Antibody variants against the sulfur carrier ThiS

This site on ThiS, a thiamine biosynthesis protein from Gammaproteobacteria, mixes prolines and aromatic rings with glutamines and exposed loop backbone. An antibody has to cover the nonpolar surface without leaving the polar groups stripped of water and unpaired. The structures and the direction of every binding change here come from computation, and no measurement confirms them.

The target: MKLIINSQEFETPTAQLAATLQAFGATPPFAVAVNGDFVAQQDYESTELNPGDCIDIVSPIYGG

The starting Fv: VH: QVQLVQSGAEVKKPGSSVKVSCKASGYTFDNNFIEWVRQAPGQGLEWMGIILAKYNFADYNQRFKGRVTITADESTSTAYMELSSLRSEDTAVYYCARYVRYGGELEVLWGQGTLVTVSS VL: DIVMTQTPLSLSVTPGQPASISCRSSQSLLWAKGRNMLHWYLQKPGQSPQLLIYEASNRASGVPDRFSGSGSGTDFTLKISRVEAEDVGVYYCMQNLLAPYTFGQGTKLEIK

The two are predicted to dock like this:
Amino acid sequence: MKLIINSQEFETPTAQLAATLQAFGATPPFAVAVNGDFVAQQDYESTELNPGDCIDIVSPIYGG
Amino acid sequence: QVQLVQSGAEVKKPGSSVKVSCKASGYTFDNNFIEWVRQAPGQGLEWMGIILAKYNFADYNQRFKGRVTITADESTSTAYMELSSLRSEDTAVYYCARYVRYGGELEVLWGQGTLVTVSS
Amino acid sequence: DIVMTQTPLSLSVTPGQPASISCRSSQSLLWAKGRNMLHWYLQKPGQSPQLLIYEASNRASGVPDRFSGSGSGTDFTLKISRVEAEDVGVYYCMQNLLAPYTFGQGTKLEIK
């Protein structure tokens, strides 16, 4: 299925959020919002995605 | 230079609550995560939870769910950890920590720790 | 929860000699792109913990090159090629792959 992750198209074979995050490879720790709603880490494995879902992954990055 | 400065030591009675503050100086709370970790006397480290301060979104160790609340005030660059229904086993040093990546390198900055003593 | 098991729990080392600390996780810590979400911290007496090694093998800024980390999946090792007096303290491995994030029990390093 096709998703939008951090404003870019991303193809995943799974509807499971947890597996999609691993496939995307964001560096822990991060927070995840699905269609604007943050998901607790304990819910990653039970959260199912739909085609076209927008996922925002927020990571701690500091430039300086 | 960024520093995390925590509130002072506290002595509490069983059944009460404590709120520990962690102020980031020299930096704002943009896309930053603050973790809370505790250490009972003579024991190891125990993760309590993490907050994305800008959005006041926190994740918790489920062991503490119902008793711990982690919040942040972006305007004062301060994170808080409140633990309710205190028990003697909650006697510990409570640390806040901030994750920072400089280029590809990870840096973790720790507060000085706050001793909370729970005794009757 | 991912259980982190350190061995030994206590280590007494003559200055200038090597030291080795093992950490085993109950689940693989391997993440995308071959990265292992396993980190090593040192807590010197009376101080807050400090990051030594991140992602199994990367030294944190300012950490001497006598510290090195290795391993993948479930088995990890921290090595100190030549122990110095300033290295005393408790060493913890820690995983942040799955919440709740968990630490090993700690390994106390002493100079004999």

H: and L: mark the antibody's heavy and light chains, unprefixed residues belong to ThiS, and numbering runs sequentially along each chain. Each candidate is made from the template, the best design so far, and compared with it.

The first candidate has glutamine in place of L:Ala32, which lies against Gly25, and serine in place of L:Ala99, which meets Gln41. Predicted binding is weaker. The complex cannot be modelled reliably, so no contacts explain the loss, and neither mutation can be singled out.

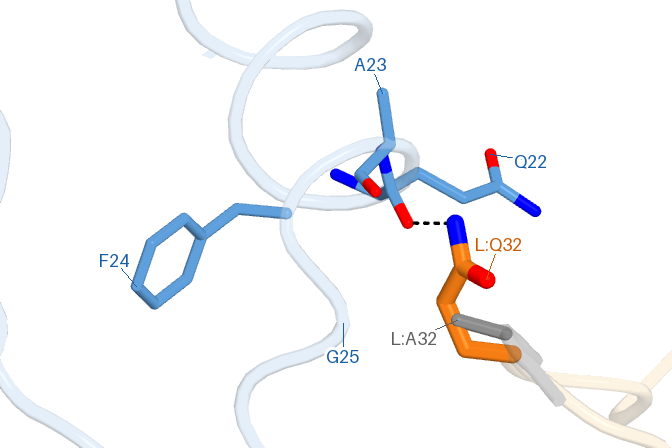
Glutamine (orange) in place of L:Ala32 (gray), with target residues Gln22 to Gly25 in blue. Only one of the repeated predictions is pictured each time, with dashes for its possible hydrogen bonds; the discussion ignores those that don't recur across predictions.

Next is leucine in place of L:Met37, a CDR-L1 residue resting on Pro28. The mutation is predicted to be tolerated, and the template stays. Leucine also reaches Pro28, suggesting that either nonpolar side chain can cover the ring.

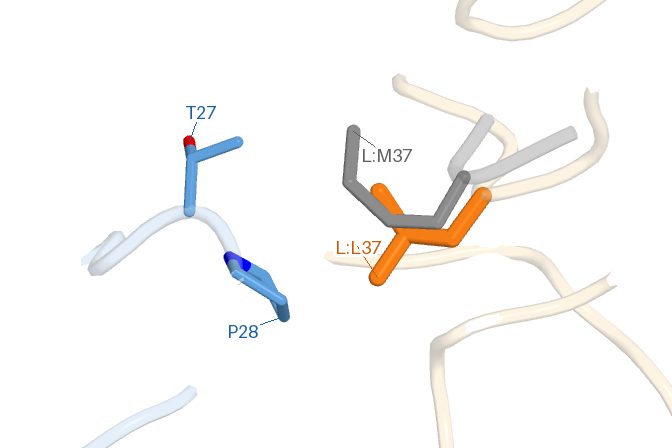
Leucine in place of L:Met37, with Thr27 and Pro28.

In CDR-H1, aspartate in place of H:Asn31 accompanies isoleucine in place of H:Phe33. The asparagine grazes Val58 to Ile61, while the phenylalanine covers Phe30, Ala31, Val58, Ser59 and Pro60. Computed binding holds about level, and neither is kept. The aspartate only brushes Pro60. Isoleucine meets Pro29, Phe30 and Pro60, while H:Leu52 and H:Phe57 take up Ala31, perhaps compensating for the smaller side chain.

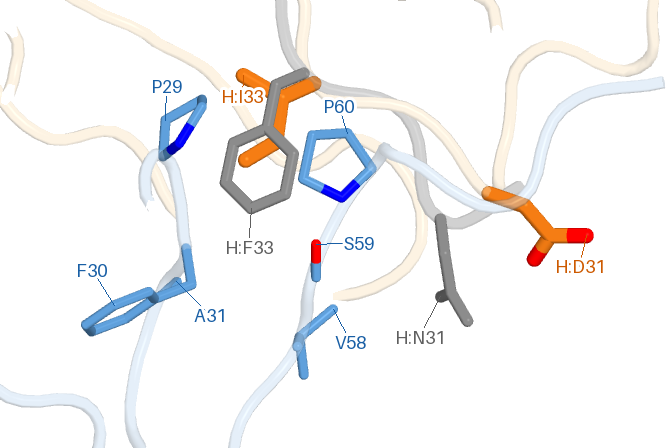
Isoleucine in place of H:Phe33 and aspartate in place of H:Asn31, with Pro29 to Ala31 and Val58 to Pro60.

The fourth candidate puts leucine in place of H:Phe57, which sits in CDR-H2 against Phe38 and Val39. Predicted affinity is much the same, so the template stands. Leucine gives up Val39 but retains Phe38, which apparently does not require an aromatic partner here.

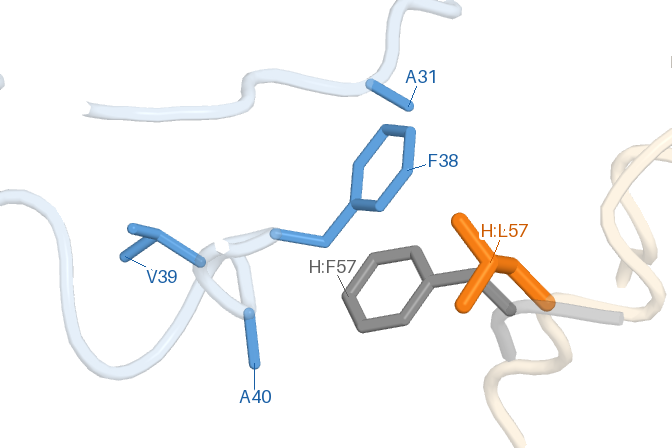
Leucine in place of H:Phe57, with Ala31, Phe38, Val39 and Ala40.

Isoleucine in place of the same H:Phe57 comes with valine in place of H:Tyr102, a CDR-H3 neighbour of Tyr62. The pair is predicted to be tolerated but is not carried forward. Isoleucine holds Phe38, and valine makes no lasting contact. A new hydrogen bond from the L:Leu97 backbone to Gln41 may offset the lost packing.

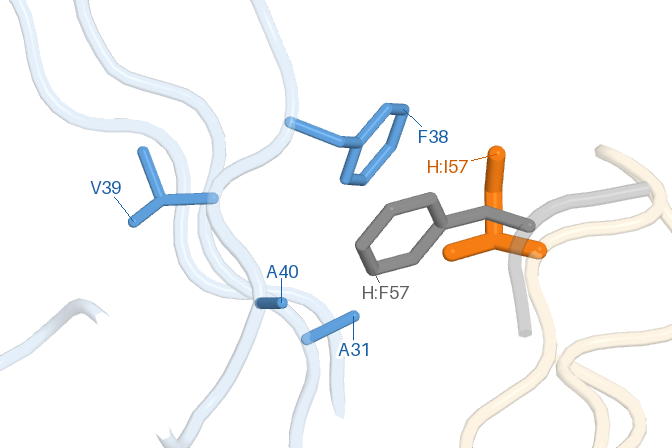
Isoleucine in place of H:Phe57, with Ala31 and Phe38 to Ala40.

The sixth candidate has lysine in place of L:Arg35, which leans on Thr27 and hydrogen-bonds to it. Predicted affinity increases, and this becomes the template. Lysine keeps the hydrogen bond, L:Met37 takes over the packing against Thr27, and H:Phe57 gains Ala40. The compact amine probably satisfies the threonine while leaving more room than a broad guanidinium group does.

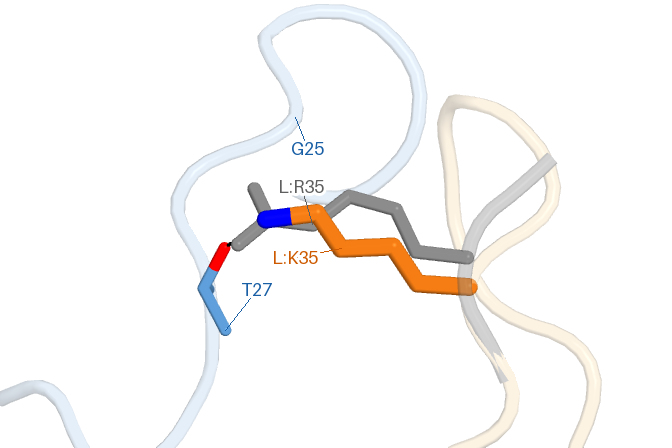
Lysine in place of L:Arg35, with Gly25 and Thr27.

Tyrosine in place of H:Phe57, which now spans Phe38 to Ala40, is paired with arginine in place of L:Lys35, the partner of Thr27. Computed binding goes down. Tyrosine keeps Phe38 and hydrogen-bonds to the Ala40 backbone, but H:Asp59 loses a bond to Gln41. Arginine again covers Thr27, and L:Met37 loses that contact. Undoing the lysine could explain the decline alone, so the tyrosine's effect is unresolved.

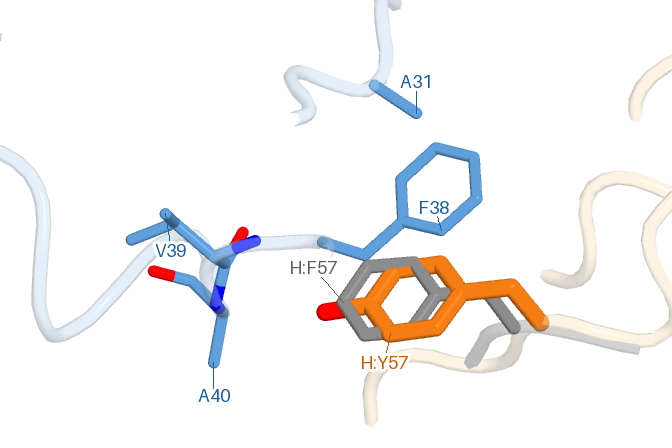
Tyrosine in place of H:Phe57, with Ala31 and Phe38 to Ala40.

The eighth candidate has serine in place of L:Ala32, whose methyl group touches Gln22 and Gly25. This is predicted to be damaging. Serine stays against Gln22 and bonds to its backbone, but Gly25 is released, and H:Phe57 loses Ala40. The new hydrogen bond may not repay the cost of taking a hydroxyl out of water.

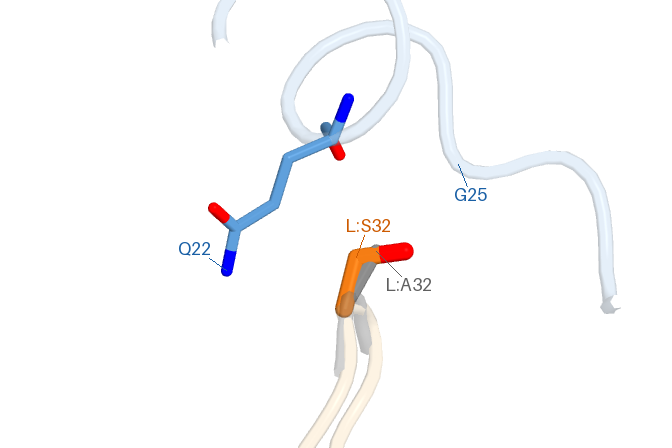
Serine in place of L:Ala32, with Gln22 and Gly25.

Glycine in place of H:Val100, which only skims Pro60 and Tyr62, is combined with valine in place of L:Ala99, beside Gln41. Predicted binding is essentially unchanged, and neither is adopted. Each new residue has the same neighbours as the old, which may be why. L:Tyr101 loses its hydrogen bond to Gln41 with no evident net cost.

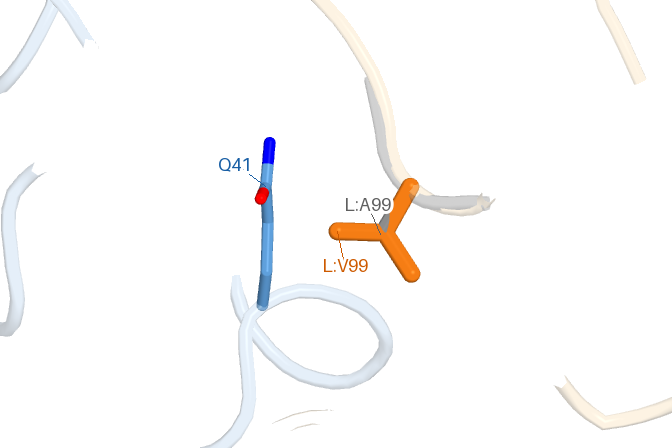
Valine in place of L:Ala99, with Gln41.

The tenth candidate has phenylalanine in place of H:Tyr55, which touches Phe38, and threonine in place of H:Phe57, which covers Phe38 to Ala40. Predicted affinity decreases. H:Phe55 spreads over Ala31, Ala33, Phe38 and Val58, but threonine retains only Phe38, and H:Asp59 loses its hydrogen bonds to Gln41, including the one to the backbone. A small polar residue may support this stretch poorly, though the mutations are not tested separately.

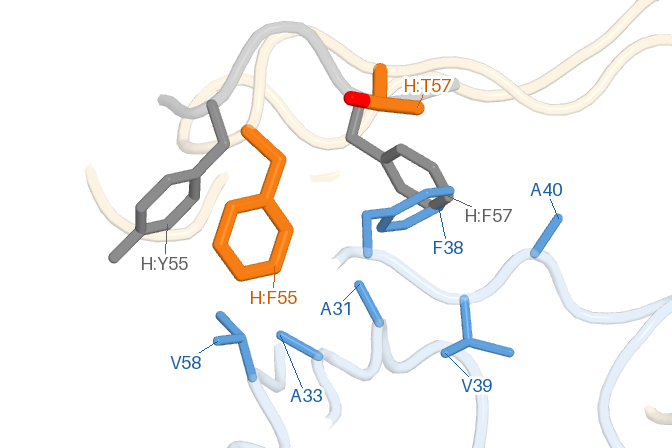
Phenylalanine in place of H:Tyr55 and threonine in place of H:Phe57, with Ala31, Ala33, Phe38 to Ala40 and Val58.

In CDR-L3, phenylalanine goes in place of L:Tyr101, which hydrogen-bonds to Gln41. Predicted binding is weaker. The ring still meets Gln41 but cannot bond to it, H:Asp59 loses a bond to the same glutamine, and H:Phe57 leaves Val39 and Ala40. Since the ninth candidate tolerates losing the tyrosine's bond, these wider changes probably contribute.

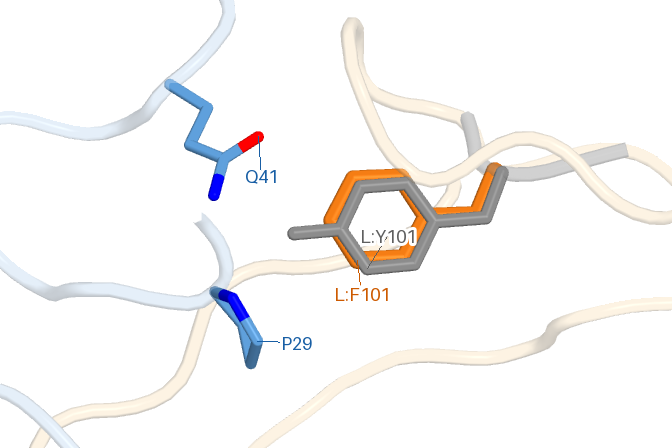
Phenylalanine in place of L:Tyr101, with Pro29 and Gln41.

The twelfth candidate has methionine in place of H:Asn32, which has no stable contact with ThiS, and isoleucine in place of L:Ala99, against Gln41. Computed binding goes up, and both enter the template. Methionine likewise has no settled partner on the target. Isoleucine lies against Gln41, and both its backbone and that of L:Leu97 now hydrogen-bond to the glutamine, while H:Asp59 and L:Tyr101 each give up a bond to it. Backbone groups may hold Gln41 more firmly than mobile side chains do, but an indirect effect of the methionine cannot be excluded.

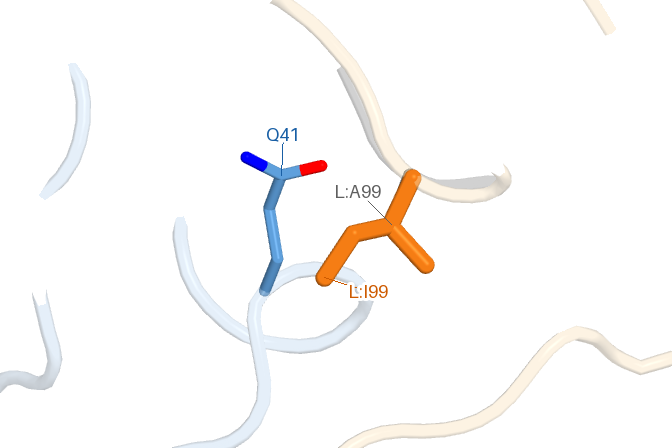
Isoleucine in place of L:Ala99, with Gln41.

Next comes glutamine in place of L:Leu97, whose backbone bonds to Gln41. The mutation is predicted to be damaging. That bond disappears, and the new side chain finds no consistent contact. Since glutamine offers the same backbone groups, leucine presumably helps by positioning the loop.

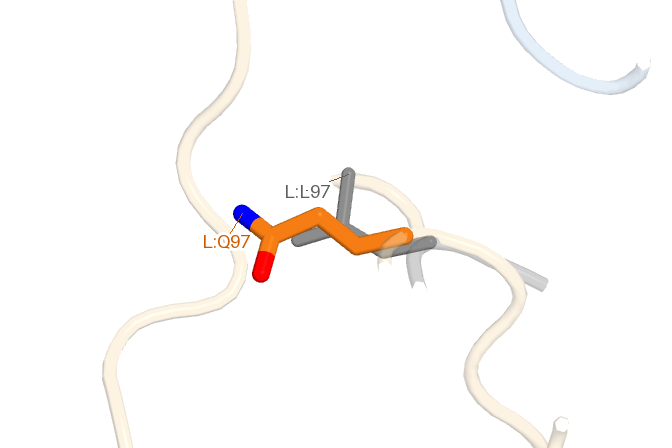
Glutamine in place of L:Leu97, with no target residue near enough to draw.

Tryptophan in place of H:Phe33, which bridges Phe30 and Ala31 to the Val58–Pro60 stretch, is joined by valine in place of H:Tyr102, against Tyr62. Predicted affinity decreases. Valine keeps Tyr62, while tryptophan gains Pro29 but loses Val58 and Ser59, and H:Gln62 no longer bonds to Gln42. The indole may be too bulky here, although the valine could share the blame.

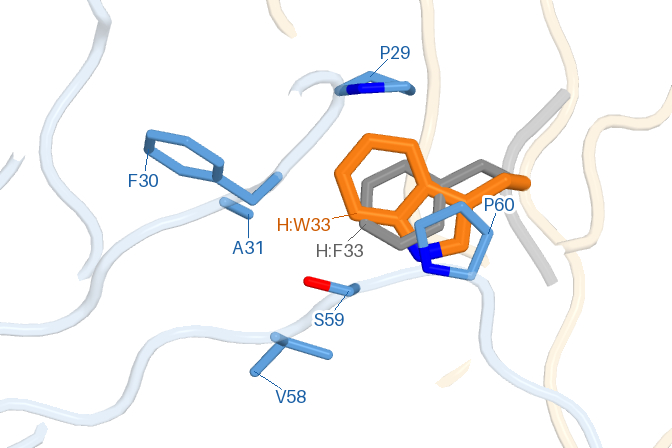
Tryptophan in place of H:Phe33, with Pro29 to Ala31 and Val58 to Pro60.

The fifteenth candidate has proline in place of H:Tyr99, which meets Pro29 and Pro60 from the base of CDR-H3. This is predicted to be advantageous, and it becomes the template. Proline touches the same rings, and H:Arg101 gains contact with Thr27. Its restricted backbone may preorganize the loop while preserving the nonpolar packing.

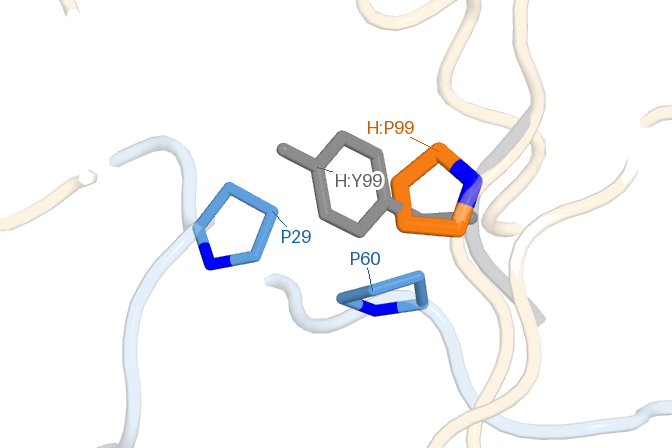
Proline in place of H:Tyr99, with Pro29 and Pro60.

That candidate is the best overall. It carries H:Met32, H:Pro99, L:Lys35 and L:Ile99, its interface is modelled confidently, and its predicted binding is far stronger than that of the starting Fv.

Its sequence: VH: QVQLVQSGAEVKKPGSSVKVSCKASGYTFDNMFIEWVRQAPGQGLEWMGIILAKYNFADYNQRFKGRVTITADESTSTAYMELSSLRSEDTAVYYCARPVRYGGELEVLWGQGTLVTVSS VL: DIVMTQTPLSLSVTPGQPASISCRSSQSLLWAKGKNMLHWYLQKPGQSPQLLIYEASNRASGVPDRFSGSGSGTDFTLKISRVEAEDVGVYYCMQNLLIPYTFGQGTKLEIK

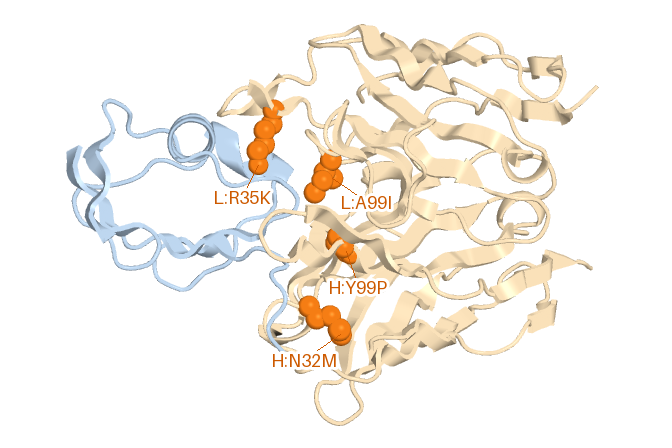
The whole final complex, with ThiS pale blue, the antibody pale orange and the side chains that differ from the start as orange spheres.

The predictions favor nonpolar cover over the middle of this site: H:Phe33 across Phe30, Ala31 and Val58 to Pro60, H:Pro99 against Pro29 and Pro60, and a hydrophobic side chain such as H:Phe57 on Phe38, where leucine also serves. L:Trp31, never varied, covers Leu21, Gln22, Pro28 and Phe30, while CDR-H3 lies against Tyr62. At the polar edges, they favor lysine over arginine for Thr27, the small L:Ala32 beside Gly25, and a CDR-L3 bearing L:Leu97, L:Ile99 and L:Tyr101 that offers its backbone to Gln41, although the isoleucine's benefit is seen only alongside H:Met32. They disfavor polar replacements for L:Ala32 or L:Leu97 and removal of the L:Tyr101 hydroxyl. Less certainly, because each comes with a second mutation, they also disfavor tryptophan in place of H:Phe33 and threonine in place of H:Phe57.